# Side-chain review of a minibinder for Limosilactobacillus ribosomal-protein-alanine acetyltransferase

Target sequence: MTLTMFKKFSRWFAGFLDDVNGKPVHYQDHNVVINRQRYRLVRGQLLDIPQLLEVEKEIYGRTPWNKMAFKIDLSRPNTLYLLLIDGDSKQLVGFIGAAFNAYTQDVHITNFGVLPAWQHQGLGTFLLSEIERKAQADHFVSMSLEVRRSNRQAQRLYREIGFHQTQTRARYYRDNGEDAFDMLKKLEREGK

Starting binder, 81 residues: MTEEEKRKRVDELMRETMRLIAEAAAILLEMVQKGMPSWRRQRRRLRKILNELESAPELTEEVLSEKIAELREFIEEYYAQ

In silico complex, binder last:
């Protein structure tokens, strides 16, 4: 288990070193309405890690390596985390993290989740659409992600919005050794 | 040492290595953001450490302890300036 996690971490660090001088991604916080409910959409920062860990624990039940992953992702200038804050309760209810890799021109979804009580209300689709809009505005040519073999609902959603499976990664997920599917969505190129 | 004790030691060293890599990553990011002229050399230094970890046929205590020392030296050099 620790060796598998170490190999995953090494791959993340290789990507970090490749793109450490990557252009900063800029994002303006703003209010949005999704399914008739008000939210504030904000860029995640290092100070948000405790809340992100609590949300991830509620969604997935895991803790130690998520802190390390959040710290690395939020420390990168070319990584964008978008946080949805409920307008009434001020609770963090969902988030998406993406690395904008100028070398590959791909935007990789590094982490993604919505609290169970807020699921099936379009929040996940909204967050994916926001990353896609930003990727297109910044002239990236693709988006990519990994999804659990067993998460058929997420796989269906990703396919419906234009992702397709490219390969299977054996024993990718640390918690149960489950396989992952790599999925890719090609983006329309602007002015090329 | 028993085989169980050896596995536990290697696991602890892997976790320490990952912690130090995260700290080194944060340092390199700061160097880049400040425009420090040595950041490309420091990136190559960290890349060499990573490549040696990835190419090792086995992550032994000896290999991990050596890279931990190199990572600590990288970190200590940054805070000493």

The site on the acetyltransferase is largely hydrophobic. The target's N-terminal helix presents Phe6, Phe9, Phe13, Phe16 and Leu17, followed by the acidic Asp18, and a second stretch runs from Met68 to Arg76. Binder helix 1 reaches both segments, while helix 2 lies along the N-terminal one.

All structures and binding effects described here are computed, and none is an experimental measurement. Each step is made on the best design so far, called the working design, and compared with it.

## The target's phenylalanines and Met68

Step 1, I21M, leaves predicted binding essentially unchanged. Methionine meets target Phe9 and Phe13 just as isoleucine does, so either hydrophobic shape appears to fit. The working design keeps Ile21.

Step 2 combines D11Y, M14F and L64K and is strongly disfavored by the calculation. The variant cannot be placed reliably on the target. Binder Met14 normally sits against target Thr2, Leu3 and Phe6, where a rigid ring may fit poorly, though the other substitutions could share the blame.

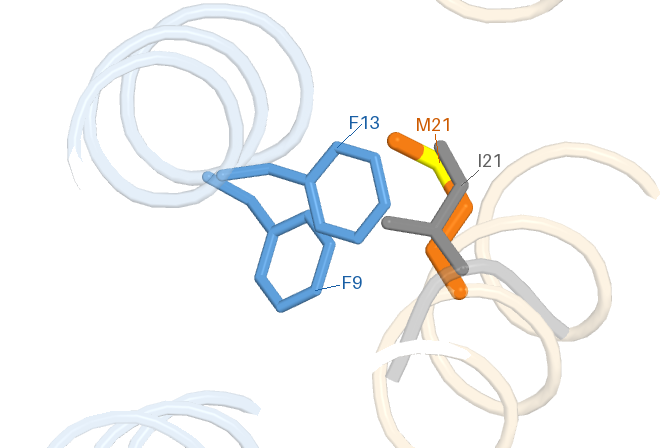
I21M beside target Phe9 and Phe13, with the old side chain gray, the new one orange and target residues blue. Throughout, dashed lines are the polar contacts of just the one model drawn; the text counts only contacts that most of the models share.



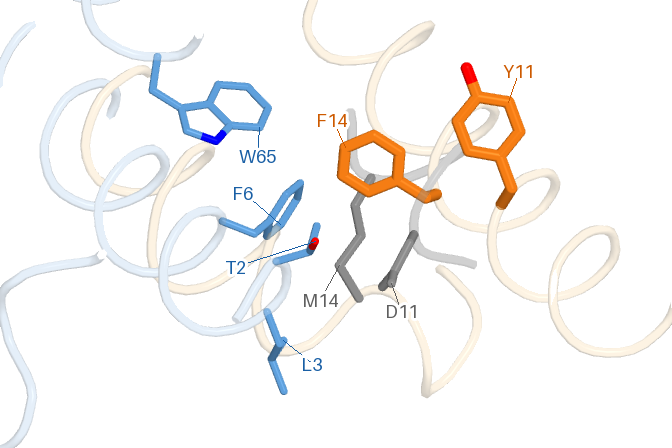
M14F and D11Y, laid onto the earlier design's pose, near target Thr2, Leu3, Phe6 and Trp65.

With A22M in step 3, predicted binding stays about level. Alanine reaches only target Met68, and methionine adds Phe9 and Ala69. The wider contact brings no clear benefit, and the substitution is not kept.

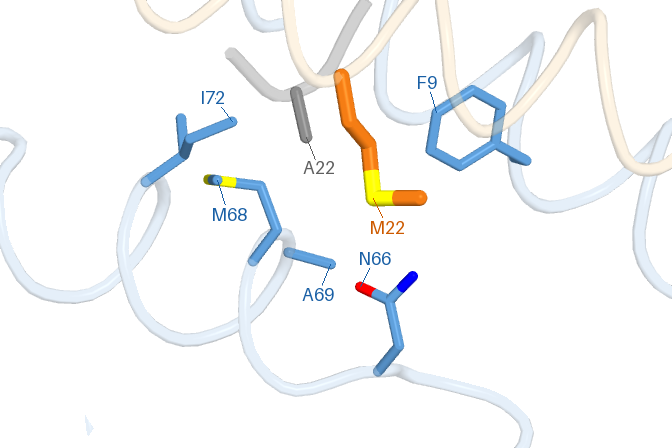
A22M among target Phe9, Met68, Ala69 and Ile72.

## Around target Leu17 and Val20

Step 4 pairs R15N with L46Y, and predicted binding is greatly reduced. No dependable complex emerges. Binder Arg15 only grazes target Thr2, whereas binder Leu46 rests on target Phe13 and Leu17, so crowding by tyrosine is the likelier cause.

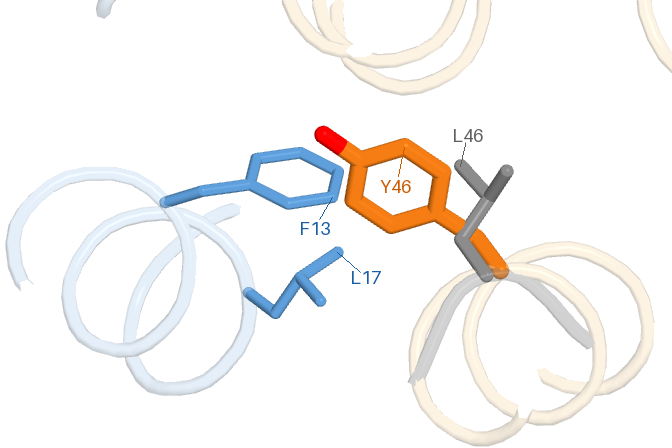
L46Y, laid onto the earlier design's pose, beside target Phe13 and Leu17.

T17M and R47S, in step 5, make little difference to predicted binding. Binder position 17 still touches target Phe6. Serine gives up arginine's salt bridge to target Asp18 and hydrogen bond to the target Ala14 backbone, and binder Arg43 loses its backbone hydrogen bond too. These links may be dispensable, or methionine may offset their loss. Neither substitution is kept.

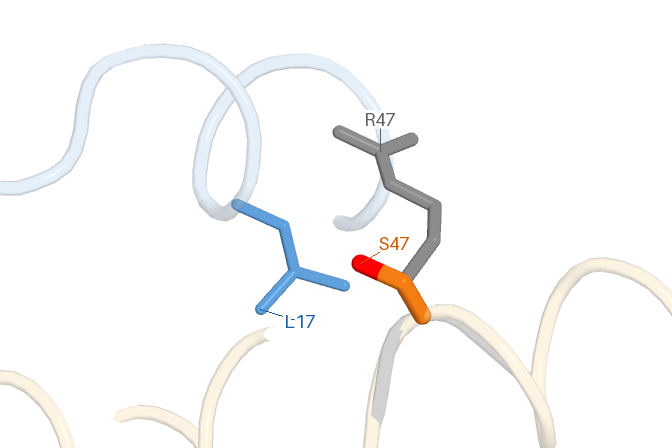
R47S near target Leu17, with the old binder laid onto the new pose.

Step 6 introduces V32I, L46N and R47Q, giving a variant far less likely to bind, by the model. Its placement is uncertain. Since removing binder Arg47 is tolerated in step 5, suspicion falls on the polar asparagine facing target Phe13 and Leu17, although it is not tested alone.

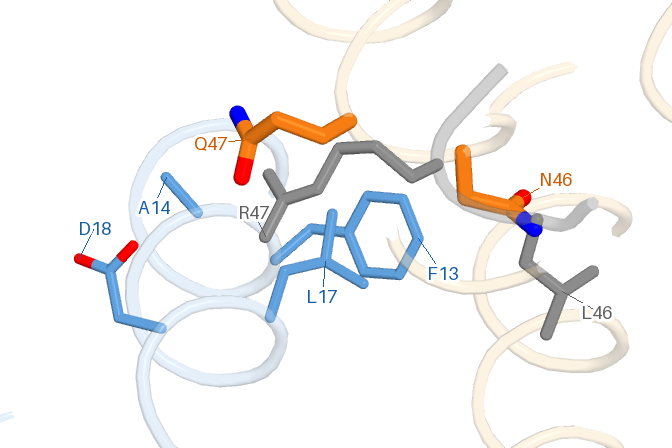
R47Q and L46N with target Phe13, Ala14, Leu17 and Asp18.

In step 7, A25I with L28I is computed to be highly unfavorable. The model finds no trustworthy bound arrangement. In the working design, binder Ala25 lies against target Phe13 and Phe16, and binder Leu28 against target Val20. Isoleucine branches close to the backbone and may keep the helices from seating together.

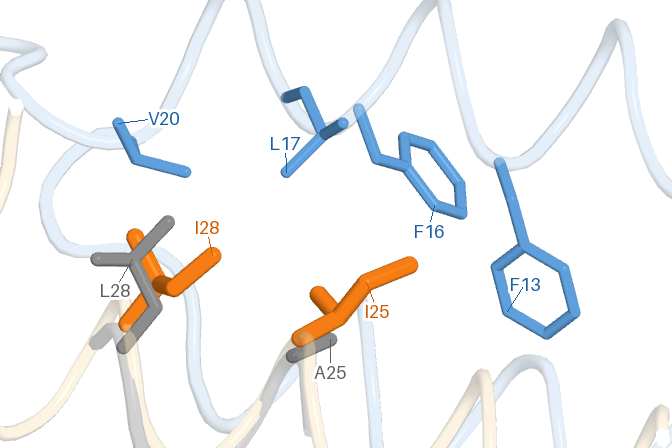
A25I and L28I with target Phe13, Phe16, Leu17 and Val20.

## From the target's N-terminus across to Ile72

Step 8 brings A22L, L50Y and E77D, and predicted binding is improved. Binder Leu22 keeps alanine's contact with target Met68 and adds Phe9, Trp12, Ala69 and Ile72, bridging both target segments. Binder Tyr50 has the same partners as leucine, Asp77 makes no steady contact, and Gln33 gains a hydrogen bond to the target Ser75 backbone. The bridge is a plausible cause but is not isolated. All three substitutions enter the working design.

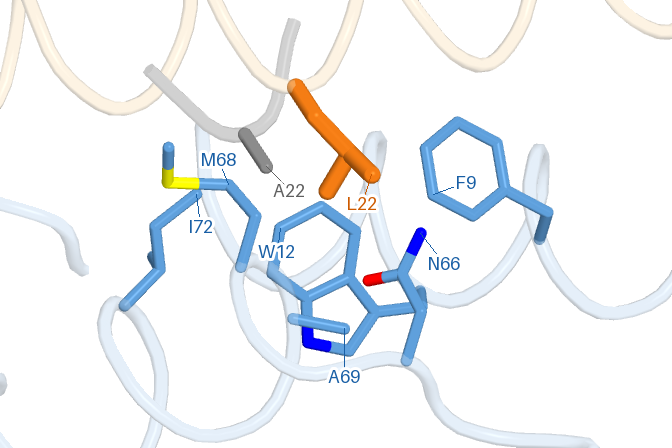
A22L among target Phe9, Trp12, Met68, Ala69 and Ile72.

D11S and Y50M, in step 9, are roughly neutral in the calculation. Serine trades contact with target Thr2 for a hydrogen bond to the target Met1 backbone. Methionine retains target Ser10 and Phe13 but not Ala14, suggesting that binder position 50 needs no ring. The working design stands.

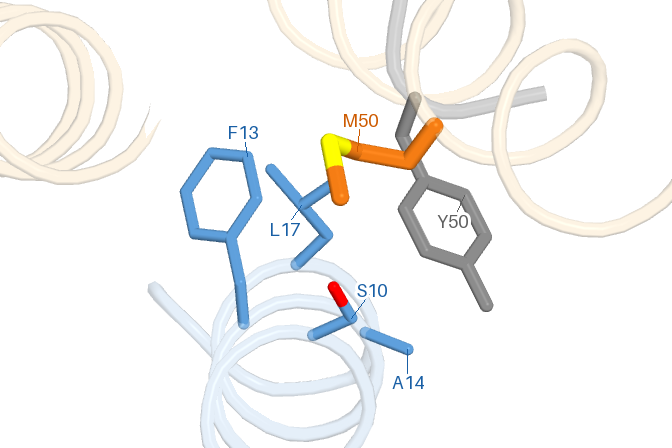
Y50M beside target Ser10, Phe13, Ala14 and Leu17.

Step 10, A26L, reduces predicted binding. Leucine adds target Lys71 to the existing Ile72 contact, but binder Leu22 loses target Ala69 and binder Leu28 loses target Phe16. The extra bulk may shift its neighbors out of place, and alanine stays.

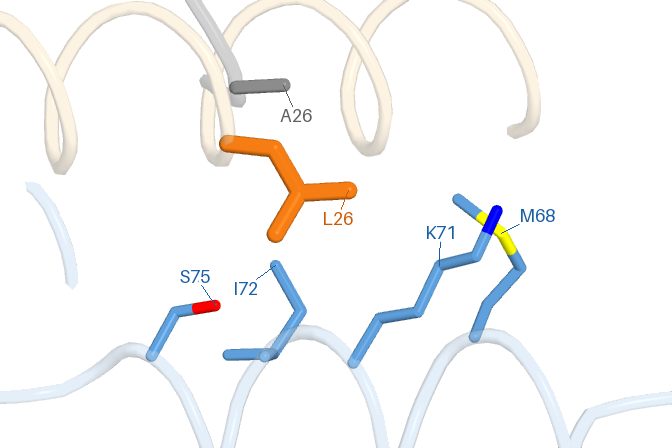
A26L with target Met68, Lys71, Ile72 and Ser75.

M18W, step 11, is favored by the calculation and is carried forward. Methionine touches target Phe6 and Phe9, while tryptophan keeps only Phe9, and binder Glu54 gains a hydrogen bond to target Ser10. A broad ring may suit this aromatic surface, though the contacts alone do not explain the gain.

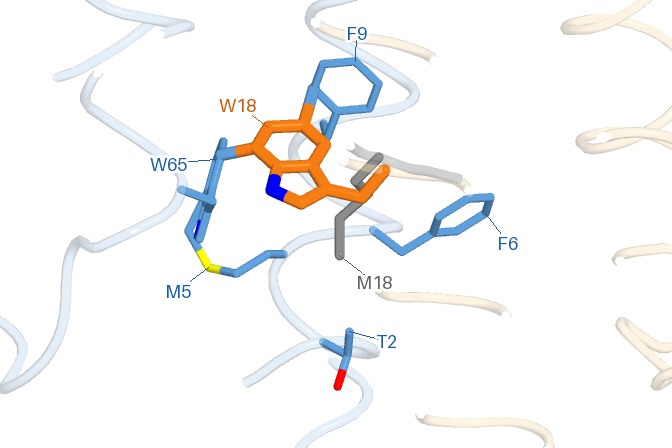
M18W among target Thr2, Met5, Phe6, Phe9 and Trp65.

## Target Phe13 through Asn21

In step 12, R43W and R47K sharply reduce predicted binding. The complex is no longer modelled with confidence. Both binder arginines lie against target Leu17 and hydrogen-bond to its backbone, and Arg47 pairs with target Asp18. Lysine preserves the charge, so the bulky tryptophan seems the more probable culprit.

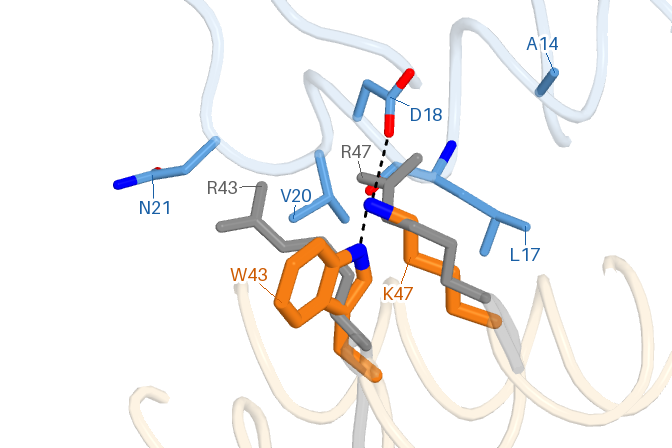
R43W and R47K near target Ala14, Leu17, Asp18, Val20 and Asn21.

Step 13, L29P, is far inferior by the score. Proline still meets target Phe16, Val20 and Ser75 but loses Arg76, and contacts shift along binder helix 1. Lacking a backbone amide hydrogen, it probably distorts that helix.

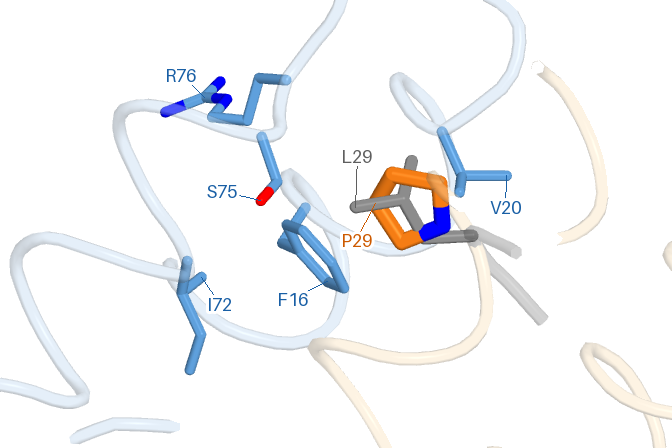
L29P with target Phe16, Val20, Ile72, Ser75 and Arg76.

Step 14 joins L46A with Y50L and is computed to be favorable. Both positions keep their target partners: Phe13 and Leu17 for position 46, and Ser10, Phe13 and Ala14 for position 50. Among other shifts, binder Ala25 gains target Ile72 and binder Arg43 gains target Val20. Smaller side chains may let the helices settle better, but neither substitution can take sole credit. The working design adopts both.

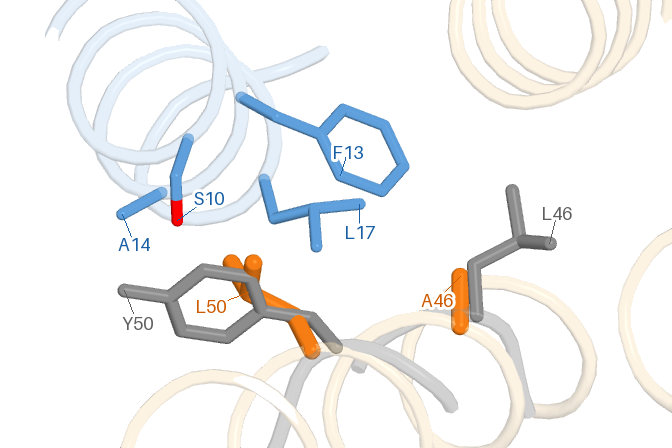
Y50L and L46A against target Ser10, Phe13, Ala14 and Leu17.

## Along the target's N-terminal helix and its flanks

D11W with A25M, step 15, is disfavored by the calculation. Binder position 11 only brushes the target before and after. Methionine adds target Phe13 to alanine's contacts with Trp12, Phe16 and Ile72, while binder Ala46 loses that same phenylalanine. As in step 7, a larger residue at position 25 may act as a wedge.

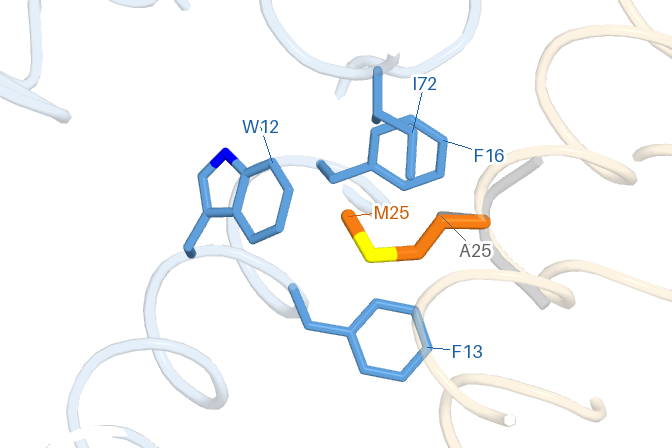
A25M among target Trp12, Phe13, Phe16 and Ile72.

After E54N in step 16, predicted binding is about the same. Glutamate now only skims target Ser10, Arg11, Ala14 and Tyr172, and asparagine skims Ser10 alone, consistent with a peripheral position. The binder retains Glu54.

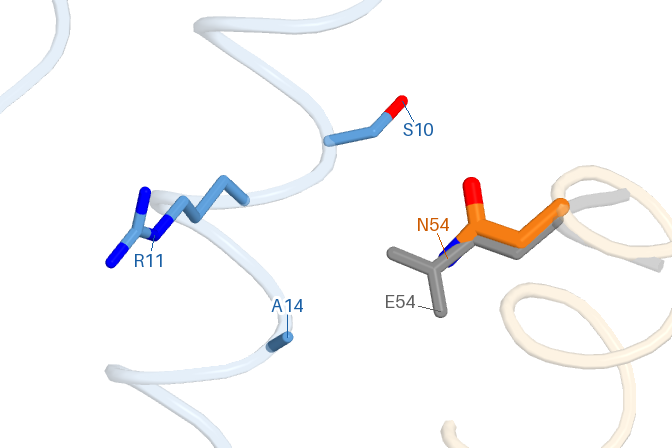
E54N near target Ser10, Arg11 and Ala14.

Step 17, W39F, has no clear effect on predicted binding. The smaller ring holds target Val20 and releases Asn21, suggesting that tryptophan's full reach is unnecessary. The working design is left as it is.

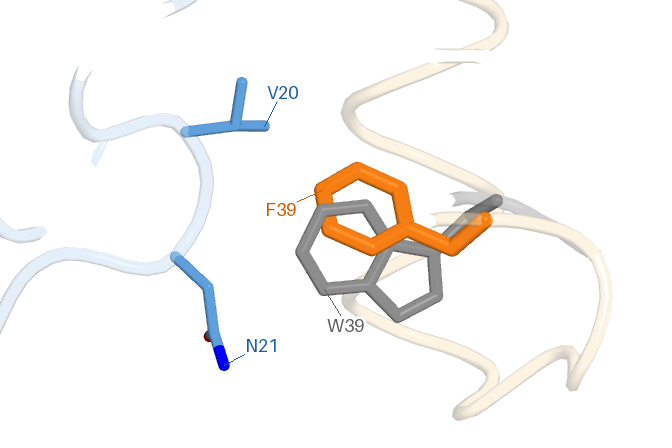
W39F beside target Val20 and Asn21.

A46R, in step 18, makes the design much less likely to bind, by the model. No convincing docked structure remains. Alanine faces target Phe13 and Leu17, where a long, charged side chain probably finds neither room nor a polar partner.

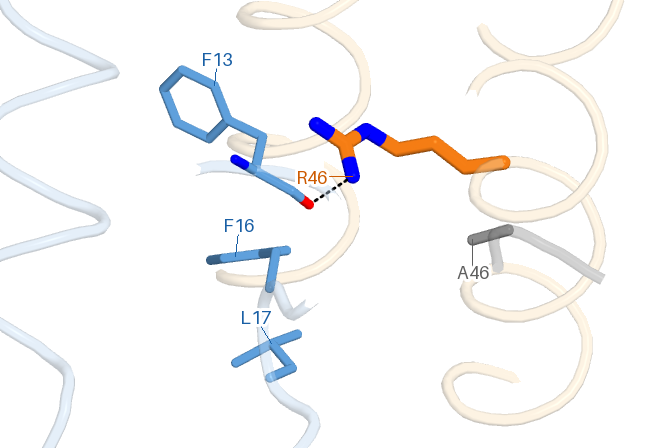
A46R with target Phe13, Phe16 and Leu17.

## The whole interface

The best design overall is the working design from step 14, with predicted binding greatly improved over the start. It carries M18W, A22L, L46A and E77D, with position 50 back at leucine.

Final binder: MTEEEKRKRVDELMRETWRLILEAAAILLEMVQKGMPSWRRQRRRARKILNELESAPELTEEVLSEKIAELREFIEDYYAQ

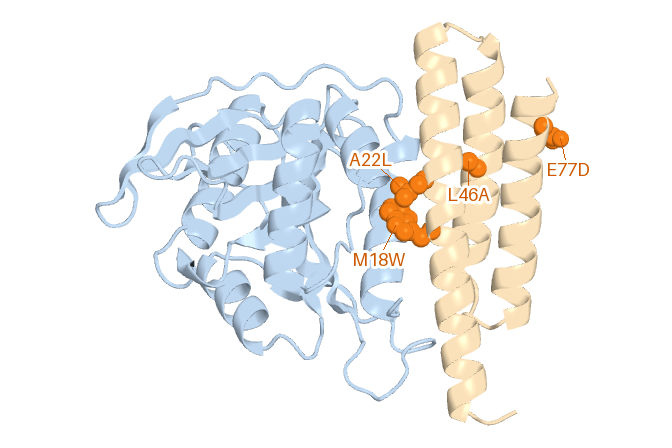
The final complex, with the target pale blue, the binder pale orange and side chains that differ from the start as orange spheres.

The predictions favor a hydrophobic binder face spanning both target segments. On the binder, Met14, Thr17, Leu53 and Leu59 surround target Phe6. Tryptophan is preferred to methionine at position 18, the only gain traced to a single substitution, and in the final complex it meets target Met1, Phe9 and Trp12. Leucine at 22 links target Trp12 to Met68, Ala69 and Ile72, though its support comes from a combined step and methionine there is neutral. Binder Ile21 and Leu50 cover target Phe13, and both positions appear to accept methionine. Binder Leu29 spans target Phe16, Ile72 and Arg76.

Between these larger side chains, the calculations favor alanine at binder positions 25, 26 and 46. Position 46 appears to need a nonpolar residue of modest size, since variants bearing tyrosine, asparagine or arginine all fare far worse, although only arginine is tested alone. The binder's edge looks more permissive: position 39 accepts phenylalanine, position 54 accepts asparagine, and the salt bridge from 47 may be optional. The predictions argue against added bulk at 26 and probably 25, proline at 29, polar or charged groups at 46 and, less certainly, tryptophan at 43.